Interviewer: The target is a bacterial HepT-like domain-containing protein.

Its sequence: MSKDELIEDIKIEIENLERLKEEMKVLLEKIGVQPGFVEIRAAASILHDFYSGVEKIFERIAINIDKNLPKGENCHIELLSQMAKPFPKIREPVISENLFQNLKEYLKFRHLFRHLYGFELKWDRFKELCIKLEDIFISLKSEIERFLKEKNCL

The starting nanobody: QVQLQESGGGLVQPGGSLRLSCAASGFTFSKSIMFWVRQAPEKGLEWVSTIFNDESSIYYKESVKGRFTVSRDNAKNTLYLQMNSLKPEDAAQYYCATDLNDPDGNEKTYRGQGTQVTVSS

Folding the sequences together gives this model.
């Protein structure tokens, strides 16, 4: 994949993440005092899709820049960790330590969501992730765009 | 190969306690997310508790919260479930489980053969 194709691919995924963030914003505006089961399931689905999209961006960087995609039994946390660290002689960190810690919480939610029935989801359990999603998206977009500008100048 | 071996089940009266253990091998336990599921007769698998490899991120099914405690010993590759104040509805086959990527990159759930918990009045 050429450098320009990689950059365009990542920009498309950022646009998909922006749509998910907007859908969460609209959903949160419609929730009154307490969400019903439909809103809870919609919110959980948006969070799940958001992390999946984040992983698509990181996979493209790992494959096309690092030439090393984690494939082991714990590949999800390994991929996230790889993005927060310099890859020697290749690149500086893609994301900050602060963003890494925040994204870990979304990865943990992904794991829980895979094993719970929708009616077992408790709003208190994941409400904070929903509320923070806009700020997390803004940080992610900014840090990825900075990273891409640095690699483009090389 | 991935191996998970549960033990510590048995027969207890309501209000009693049991401690389940799960010995793990064939994968990097200290980096893996571990969880407990259970199955009552003629029912599907039901999630009970999850503990992340950092040991501080712990989650429980609401009906067991405050009564069950999950823990792990990464040096011994062992997962535990302390079950207190047992109720008849807790009677089930209990399995420890983990999600791992297979060699083809597919995420799969692995679980052991289970250990039986029976609660009788």
């Amino acid at each position: 994949m050429s450098k320009d194709e990689l950059i365009e691919d990542i920009k498309i995924e950022i646009e998909n993440l922006e749509r998910l963030k907007e859908e969460m914003k609209v959903l949160l505006e419609k929730i009154g005092v307490q969400p019903g089961f439909v809103e809870i399931r919609a919110a959980a689905s948006i969070l799940h899709d958001f992390y999946s999209g984040v992983e698509k961006i990181f996979e493209r960087i790992a494959i096309n820049i690092d030439k090393n995609l984690p494939k082991g039994e714990n590949c999800h946390i390994e991929l996230l960790s790889q993005m927060a660290k310099p890859f020697p002689k290749i690149r500086e960190p893609v994301i900050s330590e602060n963003l890494f810690q925040n994204l870990k919480e979304y990865l943990k939610f992904r794991h829980l969501f895979r094993h719970l029935y929708g009616f077992e989801l408790k709003w208190d359990r994941f409400k904070e992730l929903c509320i923070k999603l806009e700020d997390i998206f803004i940080s992610l977009k900014s840090e990825i765009e900075r990273f891409l500008k640095e690699k483009n100048c090389l | 190969q991935v191996q998970l071996q549960e033990s510590g089940g048995g027969l207890v009266q309501p209000g009693g306690s049991l401690r389940l253990s799960c010995a793990a091998s064939g994968f990097t336990f200290s980096k893996s997310i571990m969880f407990w599921v259970r199955q009552a007769p003629e029912k599907g698998l039901e999630w009970v508790s999850t503990i992340f490899n950092d040991e501080s991120s712990i989650y429980y099914k609401e009906s067991v919260k405050g009564r069950f405690t999950v823990s792990r010993d990464n040096a011994k590759n062992t997962l535990y479930l302390q079950m207190n104040s047992l109720k008849p509805e807790d009677a089930a086959q209990y399995y420890c489980a983990t999600d791992l990527n297979d060699p083809d990159g597919n995420e799969k759930t692995y679980r052991g053969q289970g250990t039986q918990v029976t609660v009788s009045s």

All structures and binding effects here, however plausible, are computed predictions rather than measurements.

Is changing the binder's Asn53 to Asp likely to reinforce the interaction?

Designer: Yes, likely reinforced, and this becomes the working design. In CDR2, Asn53 has no consistent partner, while Asp just reaches the target's Lys104. A negative charge near that lysine probably helps.

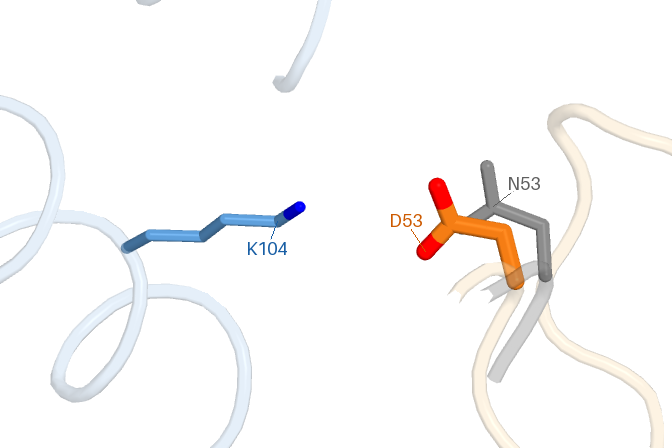
Asn53 to Asp beside target Lys104, with the old side chain gray, the new one orange and the target blue. Dashes in these pictures mark polar contacts in a single prediction; the discussion ignores those that don't recur across predictions.

Interviewer: Is the Thr50 to Leu variant predicted to be the better binder?

Designer: No, predicted worse, so Thr stays. This CDR2 threonine hydrogen-bonds to the target's His111 and rests against it. Leu only grazes target Leu112, and the binder's Phe35 and Asp99 lose their packing against target His111 and His115, respectively. The larger side chain may fit poorly here.

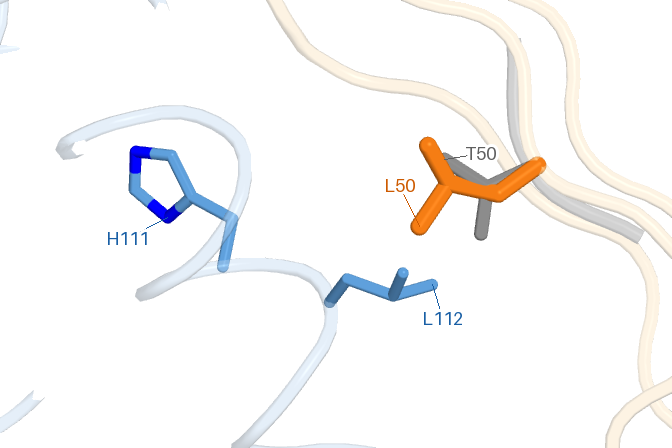
Thr50 to Leu, with target His111 and Leu112.

Interviewer: Leu100 to Tyr would impair recognition of the target. True?

Designer: Not true; predicted recognition improves greatly, and Tyr100 joins the working design. Both side chains lie against the target's Glu73 from CDR3, but now the binder's Val2 and Phe27 meet it too. Binder Thr28 moves its backbone hydrogen bond from Glu73 to target Asn74, while binder Asn101 loses a backbone bond to Glu73 and Asp99 its packing against target His115. The ring may settle the binder more favorably around this target loop.

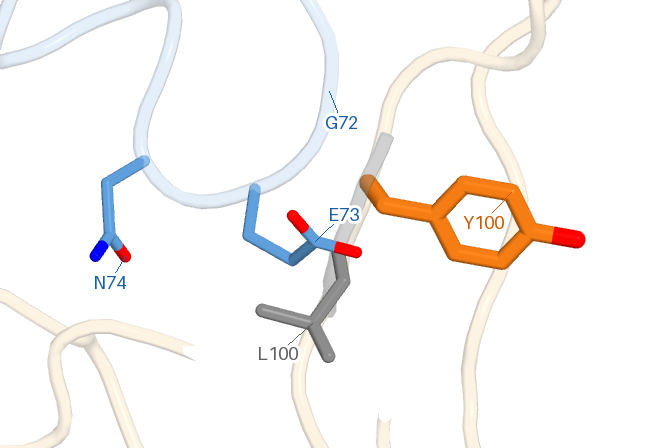
Leu100 to Tyr, with target Gly72, Glu73 and Asn74.

Interviewer: Is the Ser32 to His variant expected to bind more tightly than the working design?

Designer: No, far less tightly, by prediction. Ser32, in CDR1, brushes the target's Asn74. With His, the binder cannot be placed reliably, so crowding by the ring is only a guess.

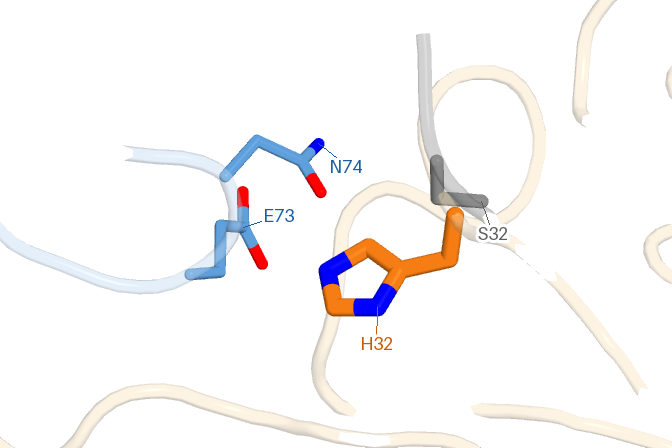
Ser32 to His, with target Glu73 and Asn74.

Interviewer: For predicted binding, is Ser32 to Asn an upgrade or a downgrade?

Designer: A large downgrade. Asn makes more contact than Ser, pressing against the target's Glu73 and Asn74 and hydrogen-bonding to the Glu73 backbone. But binder Thr28 loses its backbone bond to Asn74, and binder Tyr110 its packing against Glu73. Ser stays, and its small size may be what leaves room for those neighbors.

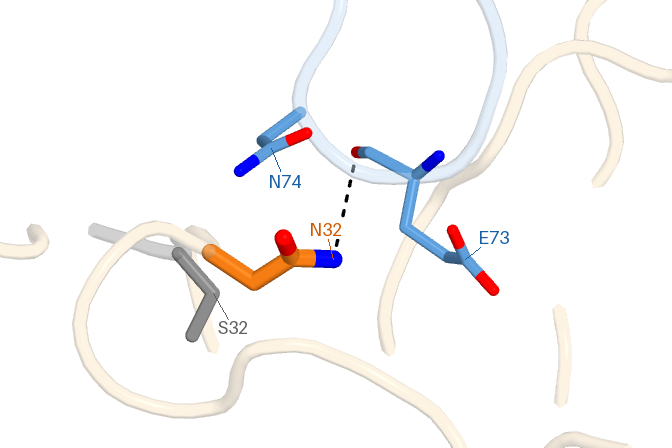
Ser32 to Asn, with target Glu73 and Asn74.

Interviewer: Sort Thr109 to Gly into one of three bins: stronger binder, weaker binder or no change.

Designer: A much weaker binder, as modelled. Thr109, in CDR3, only skims the target's His115, and the Gly variant has no dependable bound structure. So light a contact does not explain the drop, though glycine might loosen the loop.

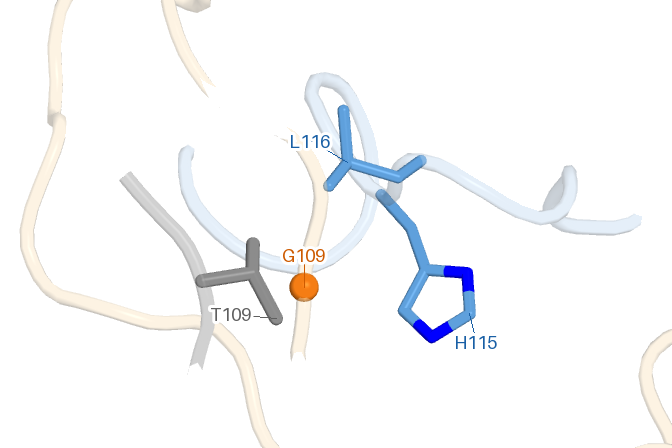
Thr109 to Gly, with target His115 and Leu116.

Interviewer: Is the interaction likely to be reinforced by returning Asp53 to Asn?

Designer: No, likely undermined severely. In the working design, Asp53 now forms a salt bridge with the target's Lys104, whereas Asn merely brushes target Asn74. The two are nearly the same size, which points to the charge as what matters. Asp stays.

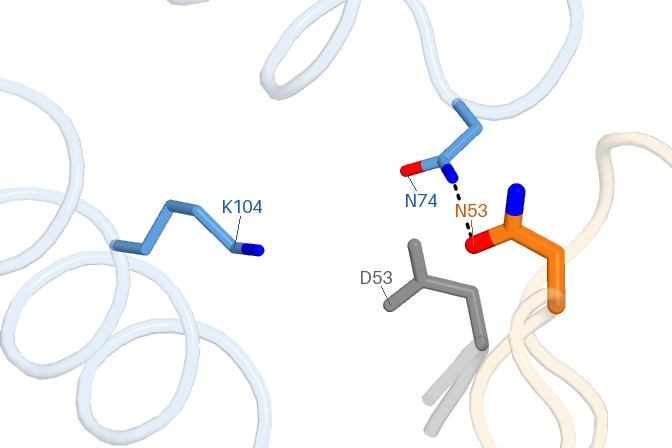
Asp53 to Asn, with target Asn74 and Lys104.

Interviewer: Is the Asp99 to Asn variant predicted to bind better?

Designer: No, predicted far worse. From CDR3, Asp99 makes a salt bridge to the target's Arg114 and a hydrogen bond to its His115. Neutral Asn simply rests against His115. Binder Tyr100 gains contact with target Gly72, but the binder's Val2, Thr50 and Asp53 lose interactions with target Glu73, His111 and Lys104, respectively. The carboxylate seems to anchor much of the interface.

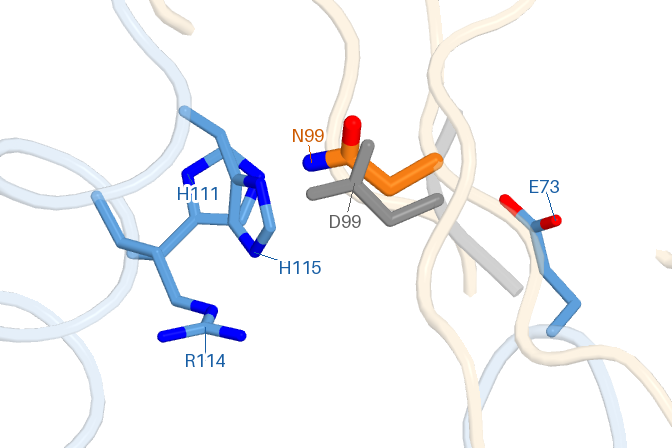
Asp99 to Asn, with target Glu73, His111, Arg114 and His115.

Interviewer: Tyr100 to Gly would impair recognition. True?

Designer: True, recognition is predicted to suffer, so Tyr stays. Its packing against the target's Glu73 gives way to faint contacts along Gly72 to Cys75. Binder Asp99 regains packing against target His115, but binder Lys31 comes near the like-charged target Lys85. Losing the ring's surface is the probable cost, perhaps with some repulsion added.

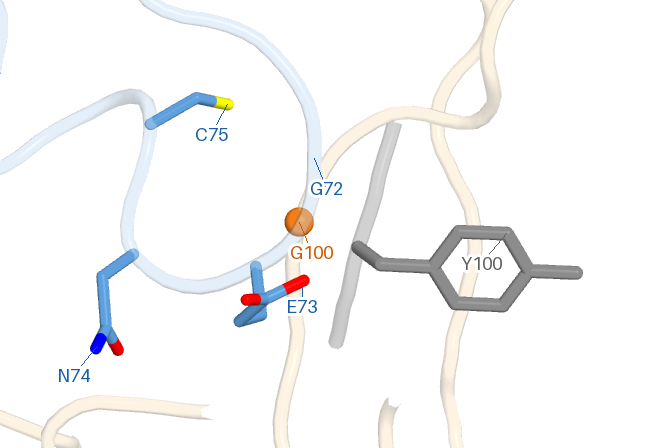
Tyr100 to Gly, with target Gly72, Glu73, Asn74 and Cys75.

Interviewer: Does the Ser57 to Gln variant bind more tightly in the predictions?

Designer: No, it is expected to bind far less tightly. Ser57, in CDR2, sits against the target's Lys108 and hydrogen-bonds to it. The Gln variant yields no trustworthy arrangement to inspect, but its side chain may be too long for a spot that suits a short hydroxyl group.

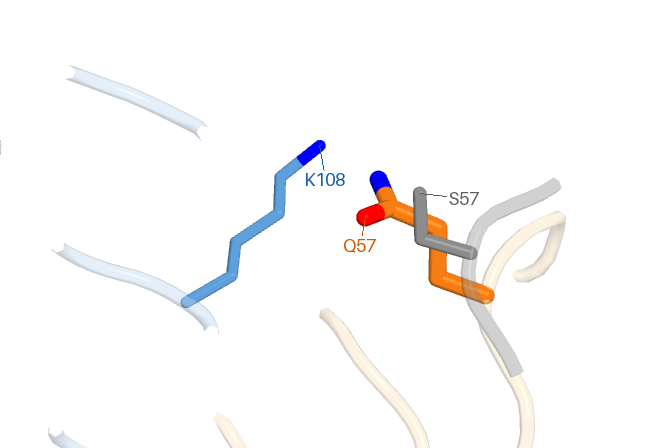
Ser57 to Gln, with target Lys108.

Interviewer: Is Ile33 to Phe an upgrade or a downgrade?

Designer: A predicted upgrade, and Phe33 enters the working design. In CDR1, Ile meets only the target's His111, while Phe also reaches Leu107 and Lys108. Binder Phe52 gains contact with target Leu112, though binder Trp47 leaves target His115. The broad ring probably helps by covering more of the helix.

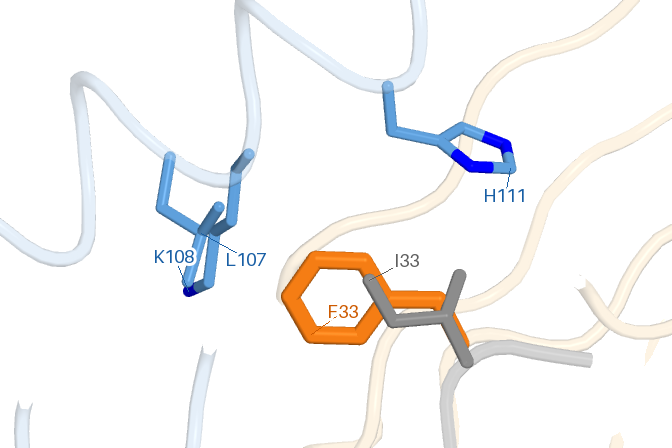
Ile33 to Phe, with target Leu107, Lys108 and His111.

Interviewer: Where does Asp53 to Gln belong: stronger, weaker or no change?

Designer: Predicted much weaker. The salt bridge to the target's Lys104 disappears, and Gln finds no lasting partner. Binder Phe33 also slips off target Leu107 and Lys108. New contacts from binder Ser32 to target Asn74 and binder Trp47 to target His115 do not compensate. Again, a neutral amide appears unable to replace the charge.

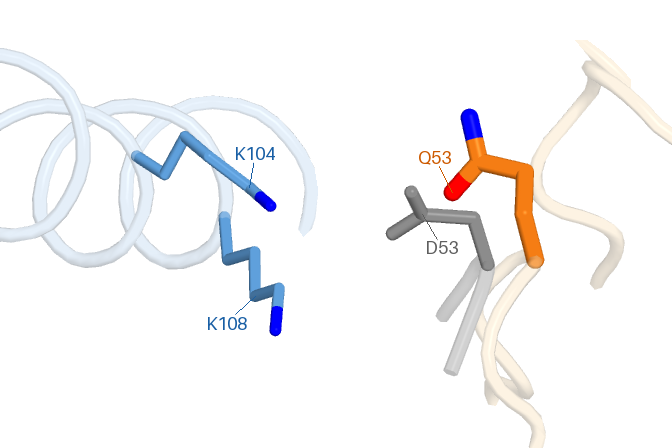
Asp53 to Gln, with target Lys104 and Lys108.

Interviewer: Is Thr50 to Gln likely to reinforce the interaction?

Designer: No, it likely undermines it. Gln keeps a hydrogen bond to the target's His111 but lies against Leu112 instead. Both Leu and Gln give up the packing against His111, which suggests that threonine's compact shape matters beyond its hydrogen bond.

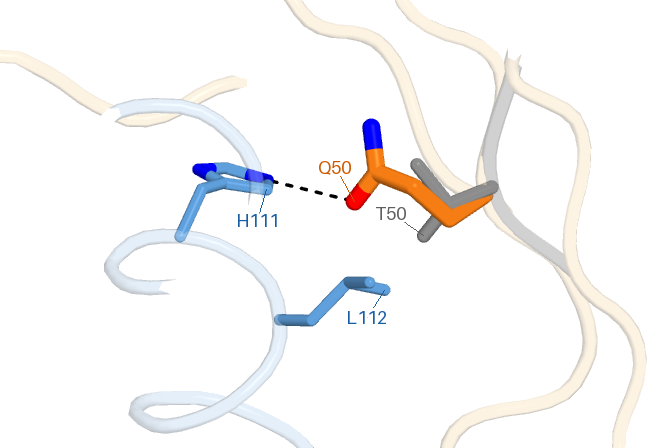
Thr50 to Gln, with target His111 and Leu112.

Interviewer: Is the Asn101 to Gln variant predicted to be the better binder?

Designer: No, predicted comparable, and Asn stays. At this CDR3 position, both make a backbone-to-backbone hydrogen bond with the target's Gly72 and touch its Cys75. Gln drops a hydrogen bond to target His76, and binder Glu107 loses its salt bridge to target Arg114. New packing by the binder's Trp47 and Tyr100, against target His115 and Gly72, may offset that.

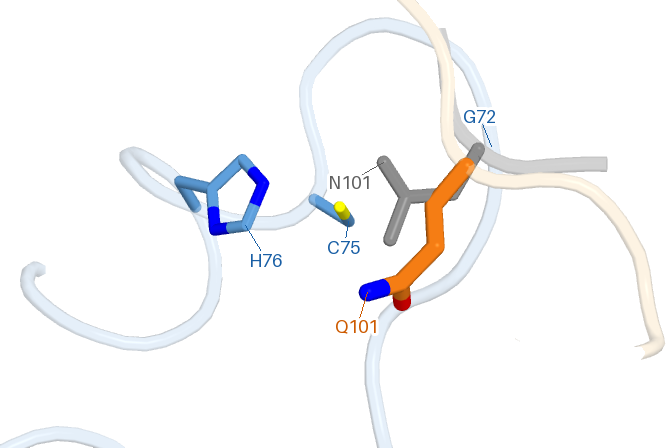
Asn101 to Gln, with target Gly72, Cys75 and His76.

Interviewer: Phe52 to Asp would impair recognition. True?

Designer: True, predicted recognition falls sharply. This CDR2 ring spreads across the target's Lys108, His111 and Leu112. With Asp, the binder's placement is uncertain, but a short, charged group presumably cannot replace that nonpolar surface.

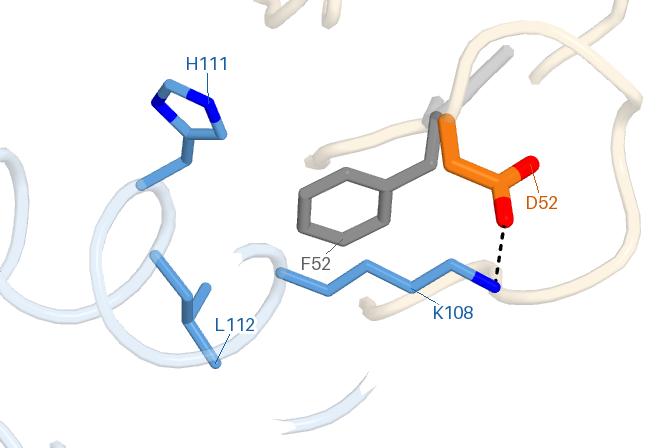
Phe52 to Asp, with target Lys108, His111 and Leu112.

Interviewer: Is the Asp99 to Glu variant expected to bind more tightly than the working design?

Designer: No, much less tightly, as computed. Glu keeps the hydrogen bond to the target's His115 and leans against it, yet loses the salt bridge to Arg114. Binder Tyr110 also loses its hydrogen bond to target Glu73. Taken with the Asn variant, this suggests the position needs both the charge and the shorter reach of Asp.

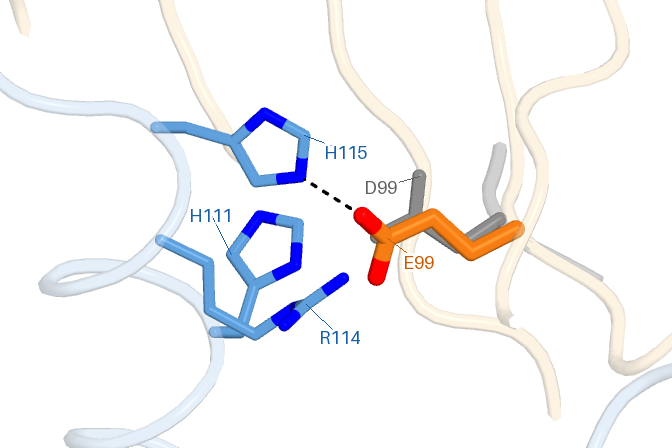
Asp99 to Glu, with target His111, Arg114 and His115.

Interviewer: Is Ser56 to Asp an upgrade or a downgrade?

Designer: Neither; a predicted sideways move, so Ser stays. Neither residue holds a contact with the target from this CDR2 position, although binder Trp47 picks up target His115. The added charge apparently does little without a partner.

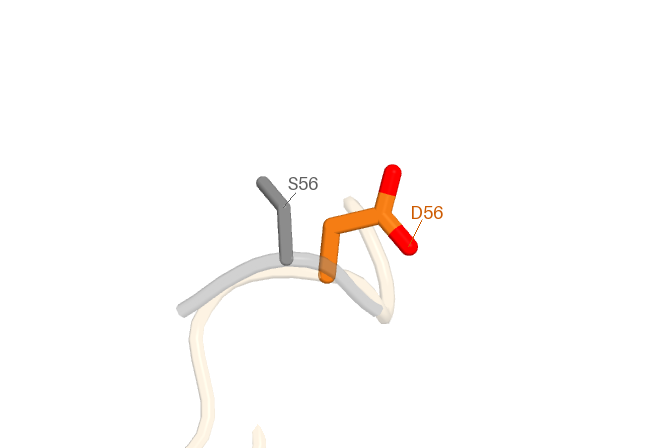
Ser56 to Asp, with no target residue near enough to draw.

Interviewer: Which bin takes Ser57 to Phe: stronger, weaker or no change?

Designer: A weaker binder, by prediction. Serine's hydrogen bond and packing with the target's Lys108 are traded for glancing contacts with its Glu105 and Arg125. Binder Asp54 gains a salt bridge to target Lys104, and binder Ser56 a hydrogen bond to Lys108, without making up the loss. As with Gln, a larger residue seems to suit this site poorly.

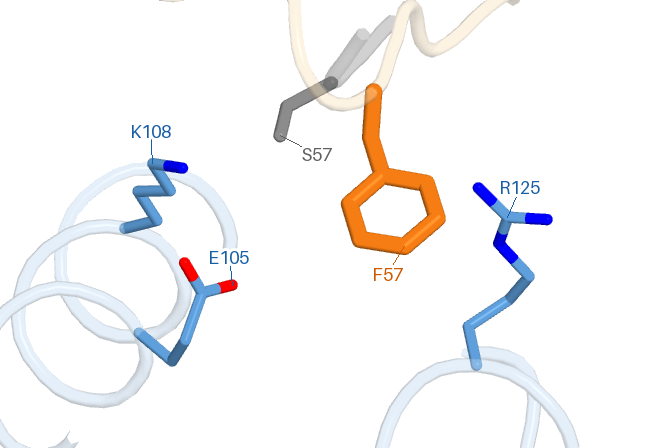
Ser57 to Phe, with target Glu105, Lys108 and Arg125.

Interviewer: Which design ranks highest overall?

Designer: The one combining Asn53 to Asp, Leu100 to Tyr and Ile33 to Phe. It is predicted to bind far better than the start, with a confidently modelled interface.

Its sequence: QVQLQESGGGLVQPGGSLRLSCAASGFTFSKSFMFWVRQAPEKGLEWVSTIFDDESSIYYKESVKGRFTVSRDNAKNTLYLQMNSLKPEDAAQYYCATDYNDPDGNEKTYRGQGTQVTVSS

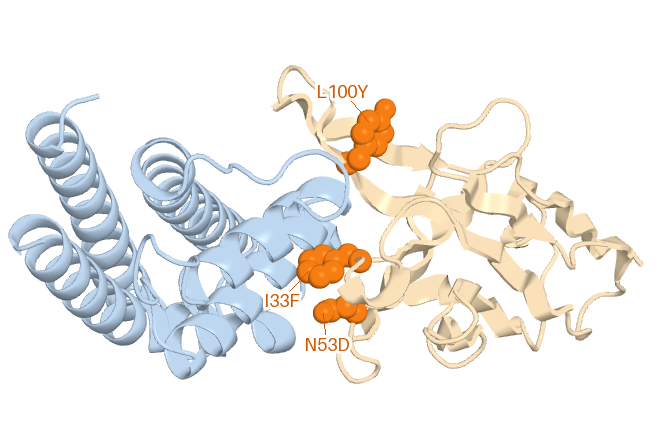
The final complex, with the target pale blue, the binder pale orange and the side chains that differ from the start as orange spheres.

Interviewer: What does this target want from a binder?

Designer: The predictions favor aromatic rings in two places: binder Phe33 and Phe52 on the target helix around Lys108 and His111, and binder Tyr100 against the target loop at Glu73. They also favor short acidic side chains facing positive charges, with binder Asp53 at target Lys104 and binder Asp99 at target Arg114. The binder's Ser32, Thr50 and Ser57 do best left small and polar, and Thr109 is worth keeping despite its slight contact.

They disfavor enlarging those three small residues, neutralizing either aspartate, lengthening Asp99, removing the rings at 52 or 100, and placing glycine at 109. Binder positions 56 and 101 tolerate the changes tried, with no predicted gain.